The starting design is an 82-residue helical minibinder that sits against a DUF1990 domain-containing protein from Acidobacteriota.

Target sequence: MFSINRPSPKQIEEFIEQSKNLALSYHPIGIAKQNPSGFAVDEASAVIGSAREAFARAKTALMNWKHFALGWVELFPQGASIEPGSDVAVLARHLGLWSLNGCRVVYAIDDEDGARFGFAYGTLTNHAECGEEIFEVSLNEREEVVYWIRAVSKPTALLARIGYPVTRSFQARFRRDSIRAMQRALGSPSPSGIGLG

Starting binder: DDDDDDYEEFFMKAFRKAFKAFKRFAKDEKKYEKKFGKKFDKKLVKEFKKNFKKLEKAVDKGPKSKEARKYFLKALLVLLKM

Predicted starting complex, target first:
């Protein structure tokens, strides 16, 4: 959905409710782990912290969608689950236009050794793009906390095909800003609630 | 501060890319007609070209003007209907 004006809270709620009846716009689930033909494959990573305590904070940051705290992107509903089946709406402002796009969490990542944590979401049929994106934090043998993003995507609308270089610019900006958001989340321990370390 | 300057630079780069893409679409209409067939609405293309001409004029005077923003959004919304 695109609009000149910011969607109202009611419009956003209705968009999410309608999204529950929609299918994923791609197949198969897990395609973001592959190099599928016809899709752009994008990947970014950065060290965002060190040691197991920082890794625990990174997991909490992902669970609270802090990787979406970009200033030009908002995620709905507030407090959305990262569990598979959770539907979210991504609200973004691009060149003075508002976009609202539906996604569904499709799988979790939580390794048995406790050194990888994350999830993937995929686009619903009300999304301007189609594809899947992985958001993962890990603790490596050097005790570095690494935030990793991998996405596969392709445009589905006429506008997305005509304006594809613009789309690619915003996708790259998202990855850079998402890394910066996770770095901020680990650099500033949250004082809210009983979040004593 | 630095984030505001960085966003403005990114925004202007993205705007210039969008303007070039709109110009290419307006110029190569027949190429896109062949690719999109039944979904290619000539009435909408005519409306797009009208708004794009006004955008070109506004950008010549100042790419950050209210008129440039207005006609950019109008042209973009026409493409979204396709």
């Amino acid at each position: 959905m695109f609009s000149i004006n910011r969607p109202s809270p009611k419009q956003i709620e209705e968009f999410i409710e309608q999204s529950k009846n929609l299918a994923l716009s791609y197949h198969p689930i897990g395609i973001a782990k592959q190099n599928p033909s016809g899709f752009a494959v994008d990947e970014a990573s950065a060290v965002i912290g060190s040691a197991r305590e920082a890794f625990a904070r990174a997991k909490t940051a992902l669970m609270n969608w802090k990787h979406f705290a970009l200033g030009w992107v908002e995620l709905f509903p507030q407090g959305a689950s990262i569990e598979p089946g959770s539907d979210v709406a991504v609200l973004a402002r691009h060149l003075g236009l508002w976009s609202l796009n539906g996604c569904r969490v499709v799988y979790a990542i939580d390794d048995e050794d406790g050194a990888r944590f994350g999830f993937a979401y995929g686009t619903l049929t009300n999304h301007a793009e189609c594809g899947e994106e992985i958001f993962e934090v890990s603790l490596n043998e050097r005790e570095e906390v690494v935030y990793w993003i991998r996405a596969v995507s392709k445009p589905t609308a006429l506008l997305a095909r005509i304006g594809y270089p613009v789309t690619r610019s915003f996708q790259a900006r998202f990855r850079r800003d998402s890394i910066r958001a996770m770095q901020r989340a680990l650099g500033s321990p949250s004082p809210s609630g009983i979040g004593l370390g | 501060d630095d984030d505001d300057d960085d966003y403005e630079e990114f925004f202007m780069k993205a705007f210039r890319k969008a303007f070039k893409a709109f110009k290419r679409f307006a110029k190569d209409e027949k190429k896109y007609e062949k690719k999109f067939g039944k979904k290619f609405d000539k009435k909408l293309v005519k409306e797009f070209k009208k708004n794009f001409k006004k955008l070109e004029k506004a950008v010549d005077k100042g790419p950050k003007s209210k008129e440039a923003r207005k006609y950019f959004l109008k042209a973009l919304l026409v493409l979204l209907k396709m």

Binder helix 1 lies along target Leu95, Ser169 and Phe170, its acidic start meeting a cluster of target arginines. Helices 2 and 4 cover hydrophobic target residues, including Leu158, Leu159 and Ile162. All structures and binding effects here are computed, not measured, and may be mistaken. Each variant is made from the best design so far, the incumbent.

## Position 7

Q: What does glutamate in place of Tyr7 do in helix 1?

A: Predicted affinity is about unchanged, so the starting design stays. Tyrosine rests against target Arg173, which glutamate only grazes, and binder Asp6 loses its salt bridge to target Arg176. A complementary charge nearby is evidently not enough.

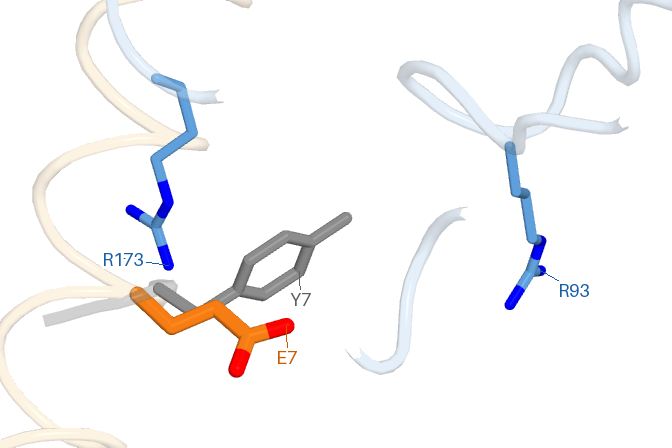
Glutamate in place of Tyr7, with the old side chain gray, the new one orange, and target Arg93 and Arg173 blue. Each close-up shows one of several predicted models, with close polar atoms joined by dashes; the description keeps to bonds found in a majority of the models.

## Positions 6 and 17

Q: How does helix 1 take serine in place of Asp6 and leucine in place of Lys17?

A: Predicted binding holds level, and neither edit is kept. Serine gives up salt bridges to target Arg173, Arg176 and Arg180. Leucine still meets target Pro165 but cannot hydrogen-bond to Ser169. These polar links may add little because water competes for them.

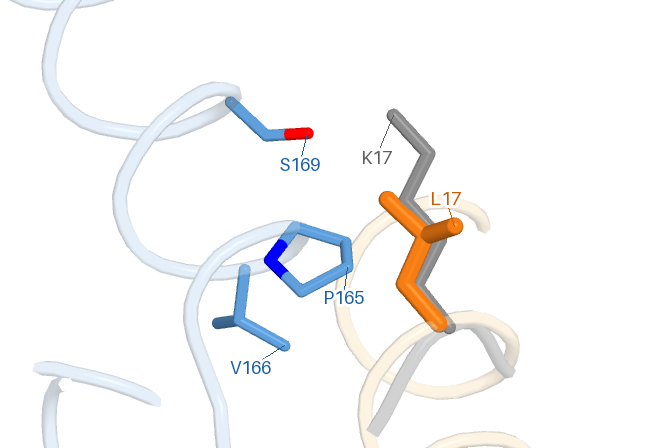
Leucine in place of Lys17, with target Pro165, Val166 and Ser169.

## Positions 76 and 79

Q: What about phenylalanine in place of both Leu76 and Leu79, in helix 4?

A: The variant is predicted to bind worse. Both leucines touch target Leu159, and binder Leu76 also reaches target Leu97. The rings may be too bulky, but they cannot be placed reliably.

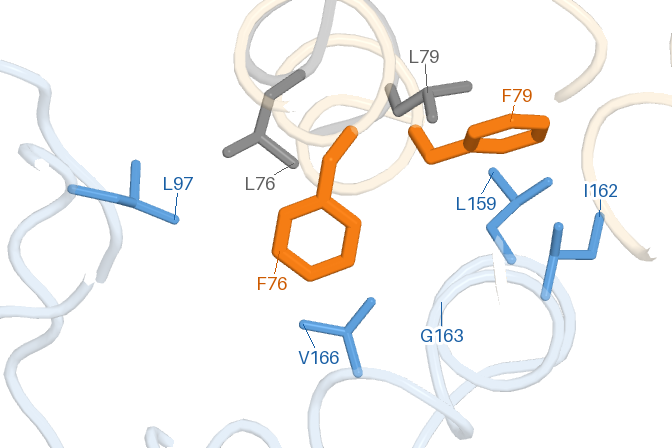
Phenylalanine in place of Leu76 and Leu79, with target Leu97, Leu159 and Ile162.

## Position 25

Q: How does serine in place of Phe25, in helix 1, fare?

A: Predicted affinity is lower. The model settles on no dependable pose, though losing the ring that covers target Ile162 is a plausible cause.

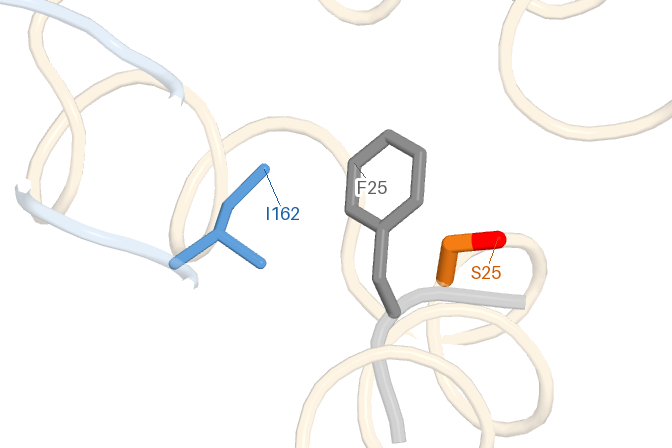
Serine in place of Phe25, overlaid on the earlier pose beside target Ile162.

## Positions 7 and 25

Q: What follows from glutamate in place of Tyr7 plus arginine in place of Phe25?

A: This is a far poorer predicted binder. The original rings lean on target Arg173 and Ile162, respectively, and the new pose is uncertain. Since the glutamate alone is neutral, suspicion falls on bringing charged arginine to a hydrophobic patch.

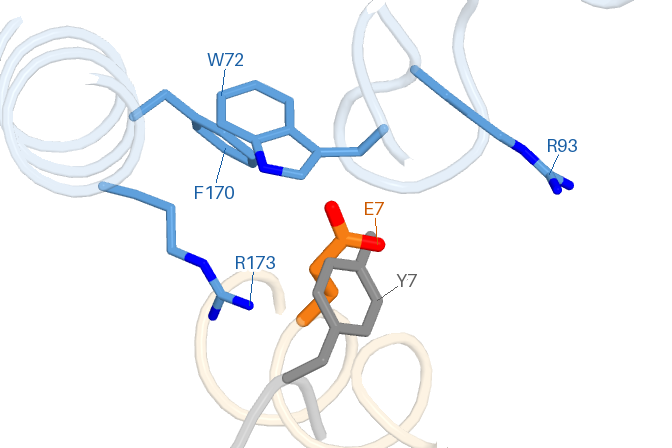
Glutamate in place of Tyr7, overlaid on the earlier pose with target Trp72, Arg93, Phe170 and Arg173.

## Positions 14 and 22

Q: What happens with methionine in place of Ala14 and leucine in place of Phe22, both in helix 1?

A: The modelled interface improves greatly, and this becomes the incumbent. Methionine keeps alanine's contacts with target Leu95 and Phe170 and adds Val166 and Ser169. Neither residue at position 22 touches the target consistently. Binder Phe40 gains target Leu158, while binder Asp6 and Leu76 release target Arg180 and Leu97. This pair alone cannot show which edit matters.

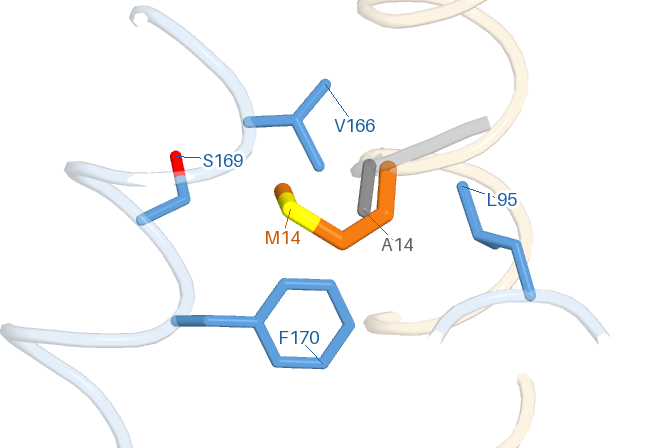
Methionine in place of Ala14, with target Leu95, Val166, Ser169 and Phe170.

## Position 21

Q: What does phenylalanine in place of Ala21 do in helix 1?

A: The modelled interface deteriorates sharply. Alanine just brushes target Ile162 and Gly163. The ring reaches target Pro165, but binder Tyr32 and Leu79 both lose target Ile162, suggesting that it wedges the surfaces apart.

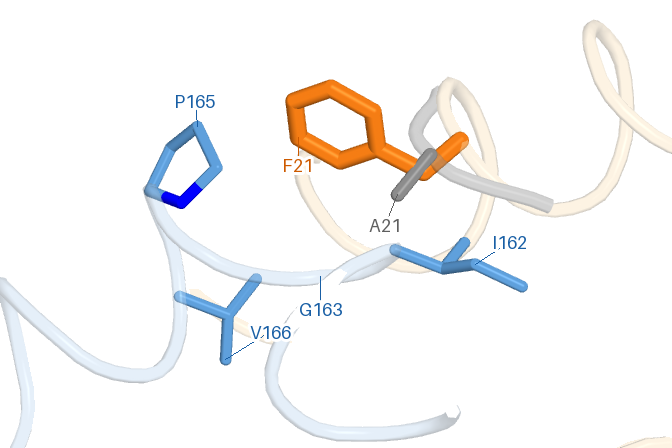
Phenylalanine in place of Ala21, with target Ile162, Gly163, Pro165 and Val166.

## Position 14

Q: What if alanine returns in place of Met14?

A: Predicted affinity barely moves, and the incumbent keeps methionine. Alanine holds target Leu95 and Phe170 but not Val166 or Ser169. This variant differs from the start only by binder Leu22, which points to that edit as the source of the earlier gain. Direct contacts do not explain why; packing within the binder might.

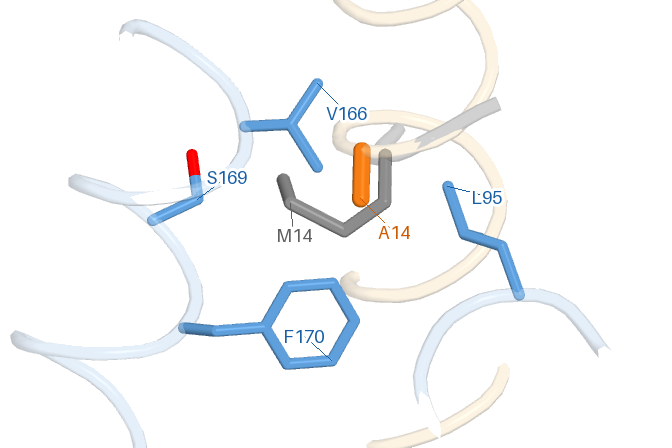
Alanine in place of Met14, with target Leu95, Val166, Ser169 and Phe170.

## Positions 11 and 73

Q: How do glutamine in place of Phe11 (helix 1) and alanine in place of Leu73 (helix 4) fare?

A: The variant is predicted to bind about as well and is set aside. Glutamine trades packing against target Leu95 for a hydrogen bond to its backbone, and alanine retains target Ile4 but loses Gly96. Binder Tyr7 gains target Trp72, Phe170 and the Arg93 backbone, while binder Lys17 loses target Ser169. Gains and losses may cancel.

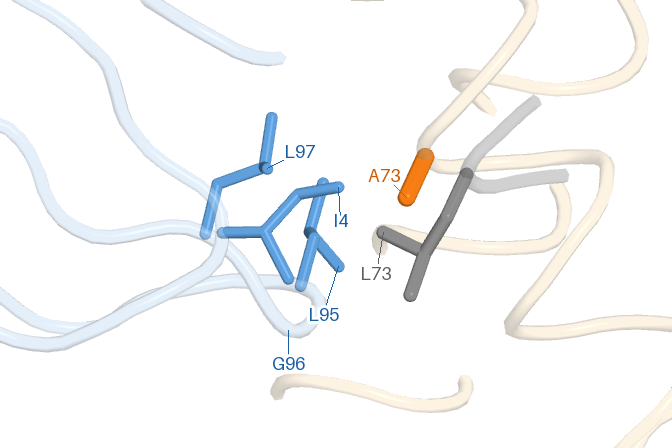
Alanine in place of Leu73, with target Ile4, Leu95, Gly96 and Leu97.

## Leucine at 82

Q: What comes of leucine in place of Met82, at the binder's tail?

A: Predicted binding is much the same, so methionine stays. Leucine settles against target Leu158, which methionine only skims, without evident benefit.

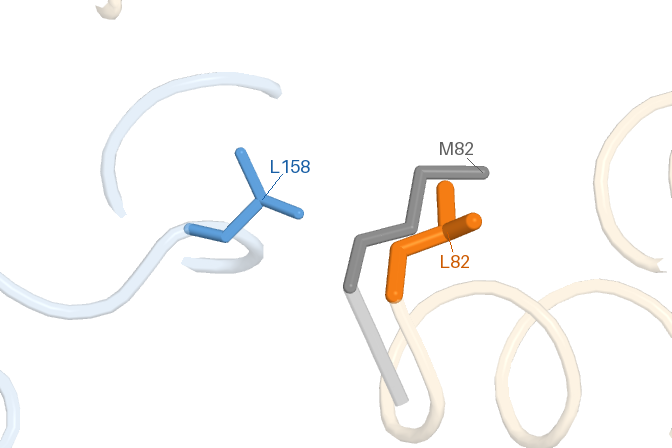
Leucine in place of Met82, with target Leu158.

## Phenylalanine at 82

Q: And phenylalanine in place of Met82?

A: This edit is predicted to destabilize the complex severely. The ring also lies against target Leu158, and binder Tyr7 gains target Trp72, so the contacts leave the drop unexplained. Perhaps a rigid ring fits less easily than an aliphatic chain.

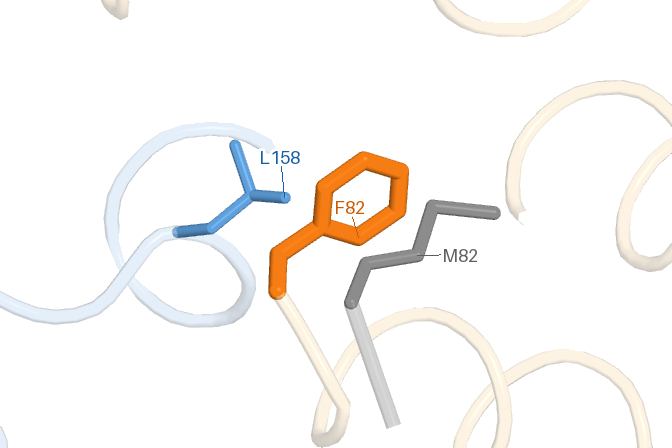
Phenylalanine in place of Met82, with target Leu158.

## Position 18

Q: How does helix 1 respond to glycine in place of Ala18?

A: The result is a poorer predicted binder. Alanine lightly touches target Leu95 and Val166, and glycine only the latter, although binder Leu76 regains target Leu97. Glycine's flexibility may also loosen the helix.

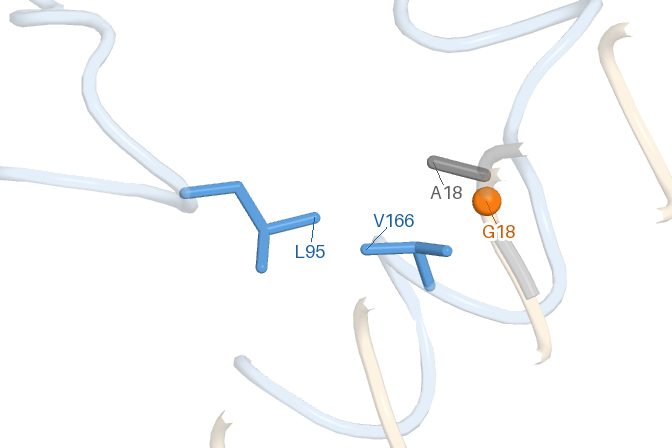
Glycine in place of Ala18, with target Leu95 and Val166.

## Positions 17 and 77

Q: What about leucine in place of Lys17 with methionine in place of Leu77, in helices 1 and 4?

A: Predicted affinity stays similar, and neither edit carries forward. Methionine preserves the contact with target Ile4. Leucine forfeits the hydrogen bond to target Ser169, which again looks dispensable.

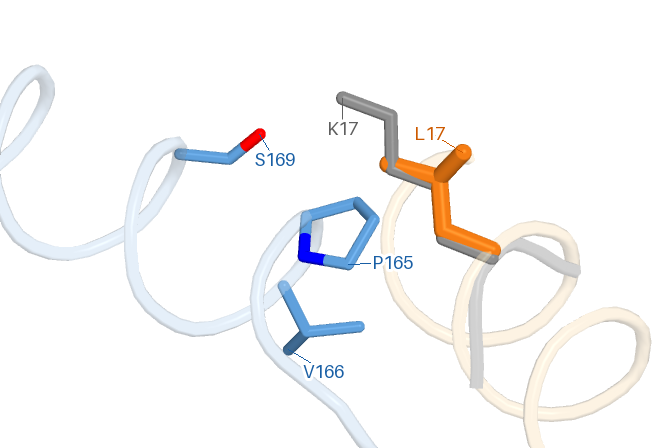
Leucine in place of Lys17, with target Pro165, Val166 and Ser169.

## Position 79

Q: What does phenylalanine in place of Leu79 do alone?

A: The modelled interface deteriorates. The ring keeps target Leu159 and Ile162 and adds Leu158, but binder Arg69 now sits near target Arg93. Crowding or charge repulsion may outweigh the extra contact.

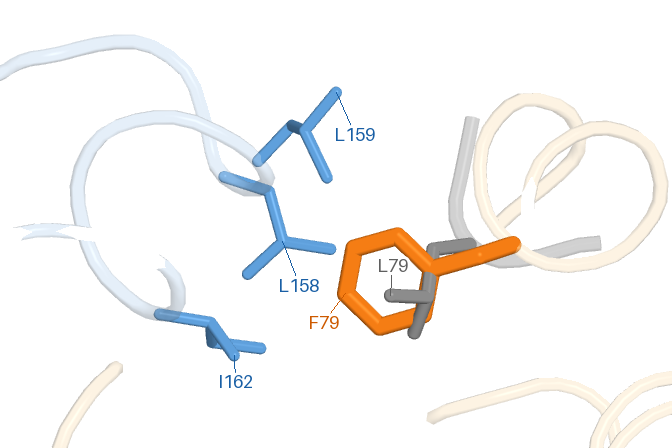
Phenylalanine in place of Leu79, with target Leu158, Leu159 and Ile162.

## Serine at 14

Q: How does serine in place of Met14 compare?

A: Predicted binding is essentially unchanged, and methionine remains. Like alanine, serine touches target Leu95 and Phe170, and binder Leu79 loses target Ile162. Methionine's longer reach again appears optional.

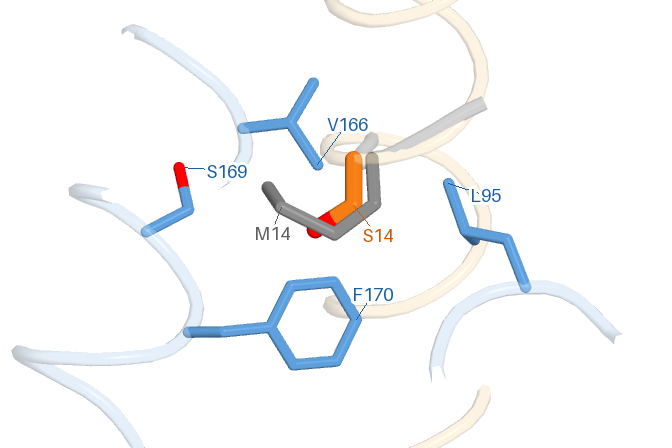
Serine in place of Met14, with target Leu95, Val166, Ser169 and Phe170.

## Methionine at 11

Q: What follows from methionine in place of Phe11?

A: The variant is predicted to bind better and becomes the incumbent. Phenylalanine meets only target Leu95, whereas methionine spans Leu95 and Phe170, and binder Tyr7 gains target Trp72. A flexible hydrophobic chain probably follows this surface more closely.

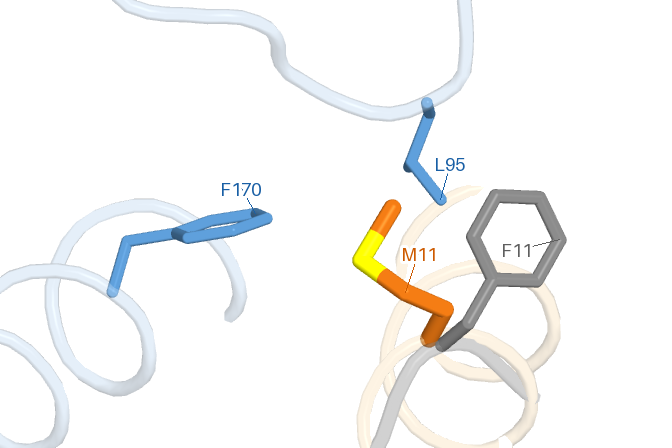
Methionine in place of Phe11, with target Leu95 and Phe170.

## Positions 5 and 26

Q: What do leucine in place of Asp5 and lysine in place of Ala26 do in helix 1?

A: Predicted affinity is lower. Neither original residue has a lasting target contact, nor does the lysine. Leucine's backbone hydrogen-bonds to target Arg173 and binder Asp3 meets target Arg176, but binder Asp6 loses its salt bridges and binder Phe40 leaves target Leu158. The helix may shift, and either edit could be responsible.

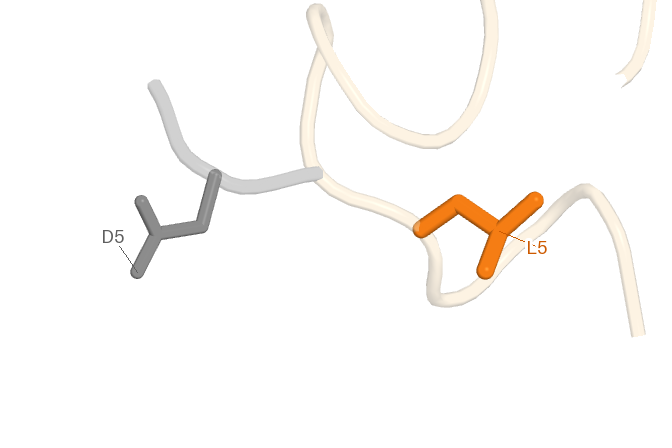
Leucine in place of Asp5, with the old binder overlaid on the new pose and no target residue near enough to draw.

## Aspartate at 11

Q: What happens with aspartate in place of Met11?

A: The edit is predicted to destabilize the complex. Aspartate scarcely reaches target Leu95 and loses Phe170, while binder Asp6, Tyr7 and Phe10 lose target Arg173, Trp72 and Ser169, respectively. A short, charged side chain seems ill suited to this hydrophobic spot.

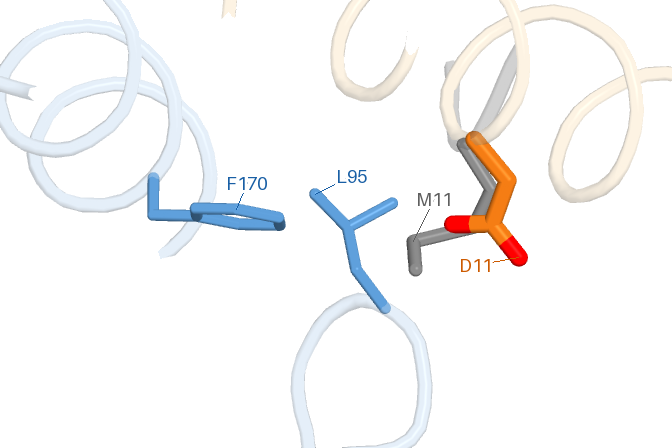
Aspartate in place of Met11, with target Leu95 and Phe170.

The best design overall carries Met11, Met14 and Leu22, and is a far better predicted binder than the start, with a confidently modelled interface.

Final binder: DDDDDDYEEFMMKMFRKAFKALKRFAKDEKKYEKKFGKKFDKKLVKEFKKNFKKLEKAVDKGPKSKEARKYFLKALLVLLKM

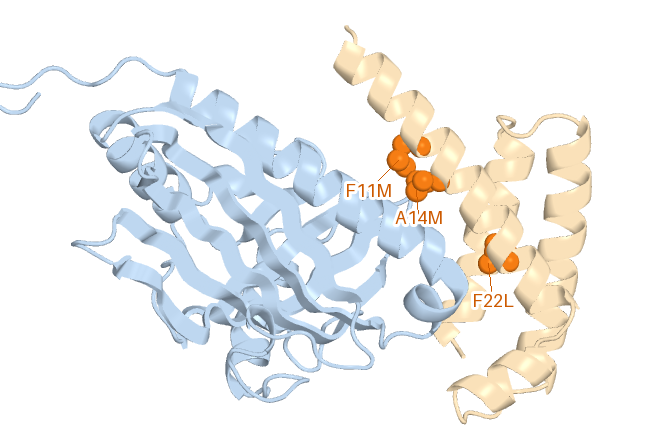
The final complex, with the target pale blue, the binder pale orange and the changed side chains as orange spheres.

The predictions favor hydrophobic coverage with closely matched sizes. Binder Phe10, Met11, Met14 and Phe72 cover the patch around target Leu95 and Phe170. Position 11 does best with flexible methionine, while 14 also accepts alanine or serine. Binder Phe25, Tyr32, Phe36, Phe40 and Leu79 cover target Leu158 and Ile162, and binder Leu77 and Leu80 reach target Ile4, Phe2 and Leu159. Leucine appears preferable at binder position 22 despite having no steady target contact. Acidic binder Asp3 and Asp6 pair with the target's arginines, although Asp6 looks replaceable in the starting design.

On the binder, the predictions disfavor phenylalanine at 21, 79 and 82, glycine at 18, aspartate at 11, and polar or charged residues at 25. Added contacts alone do not reliably raise predicted affinity for this target.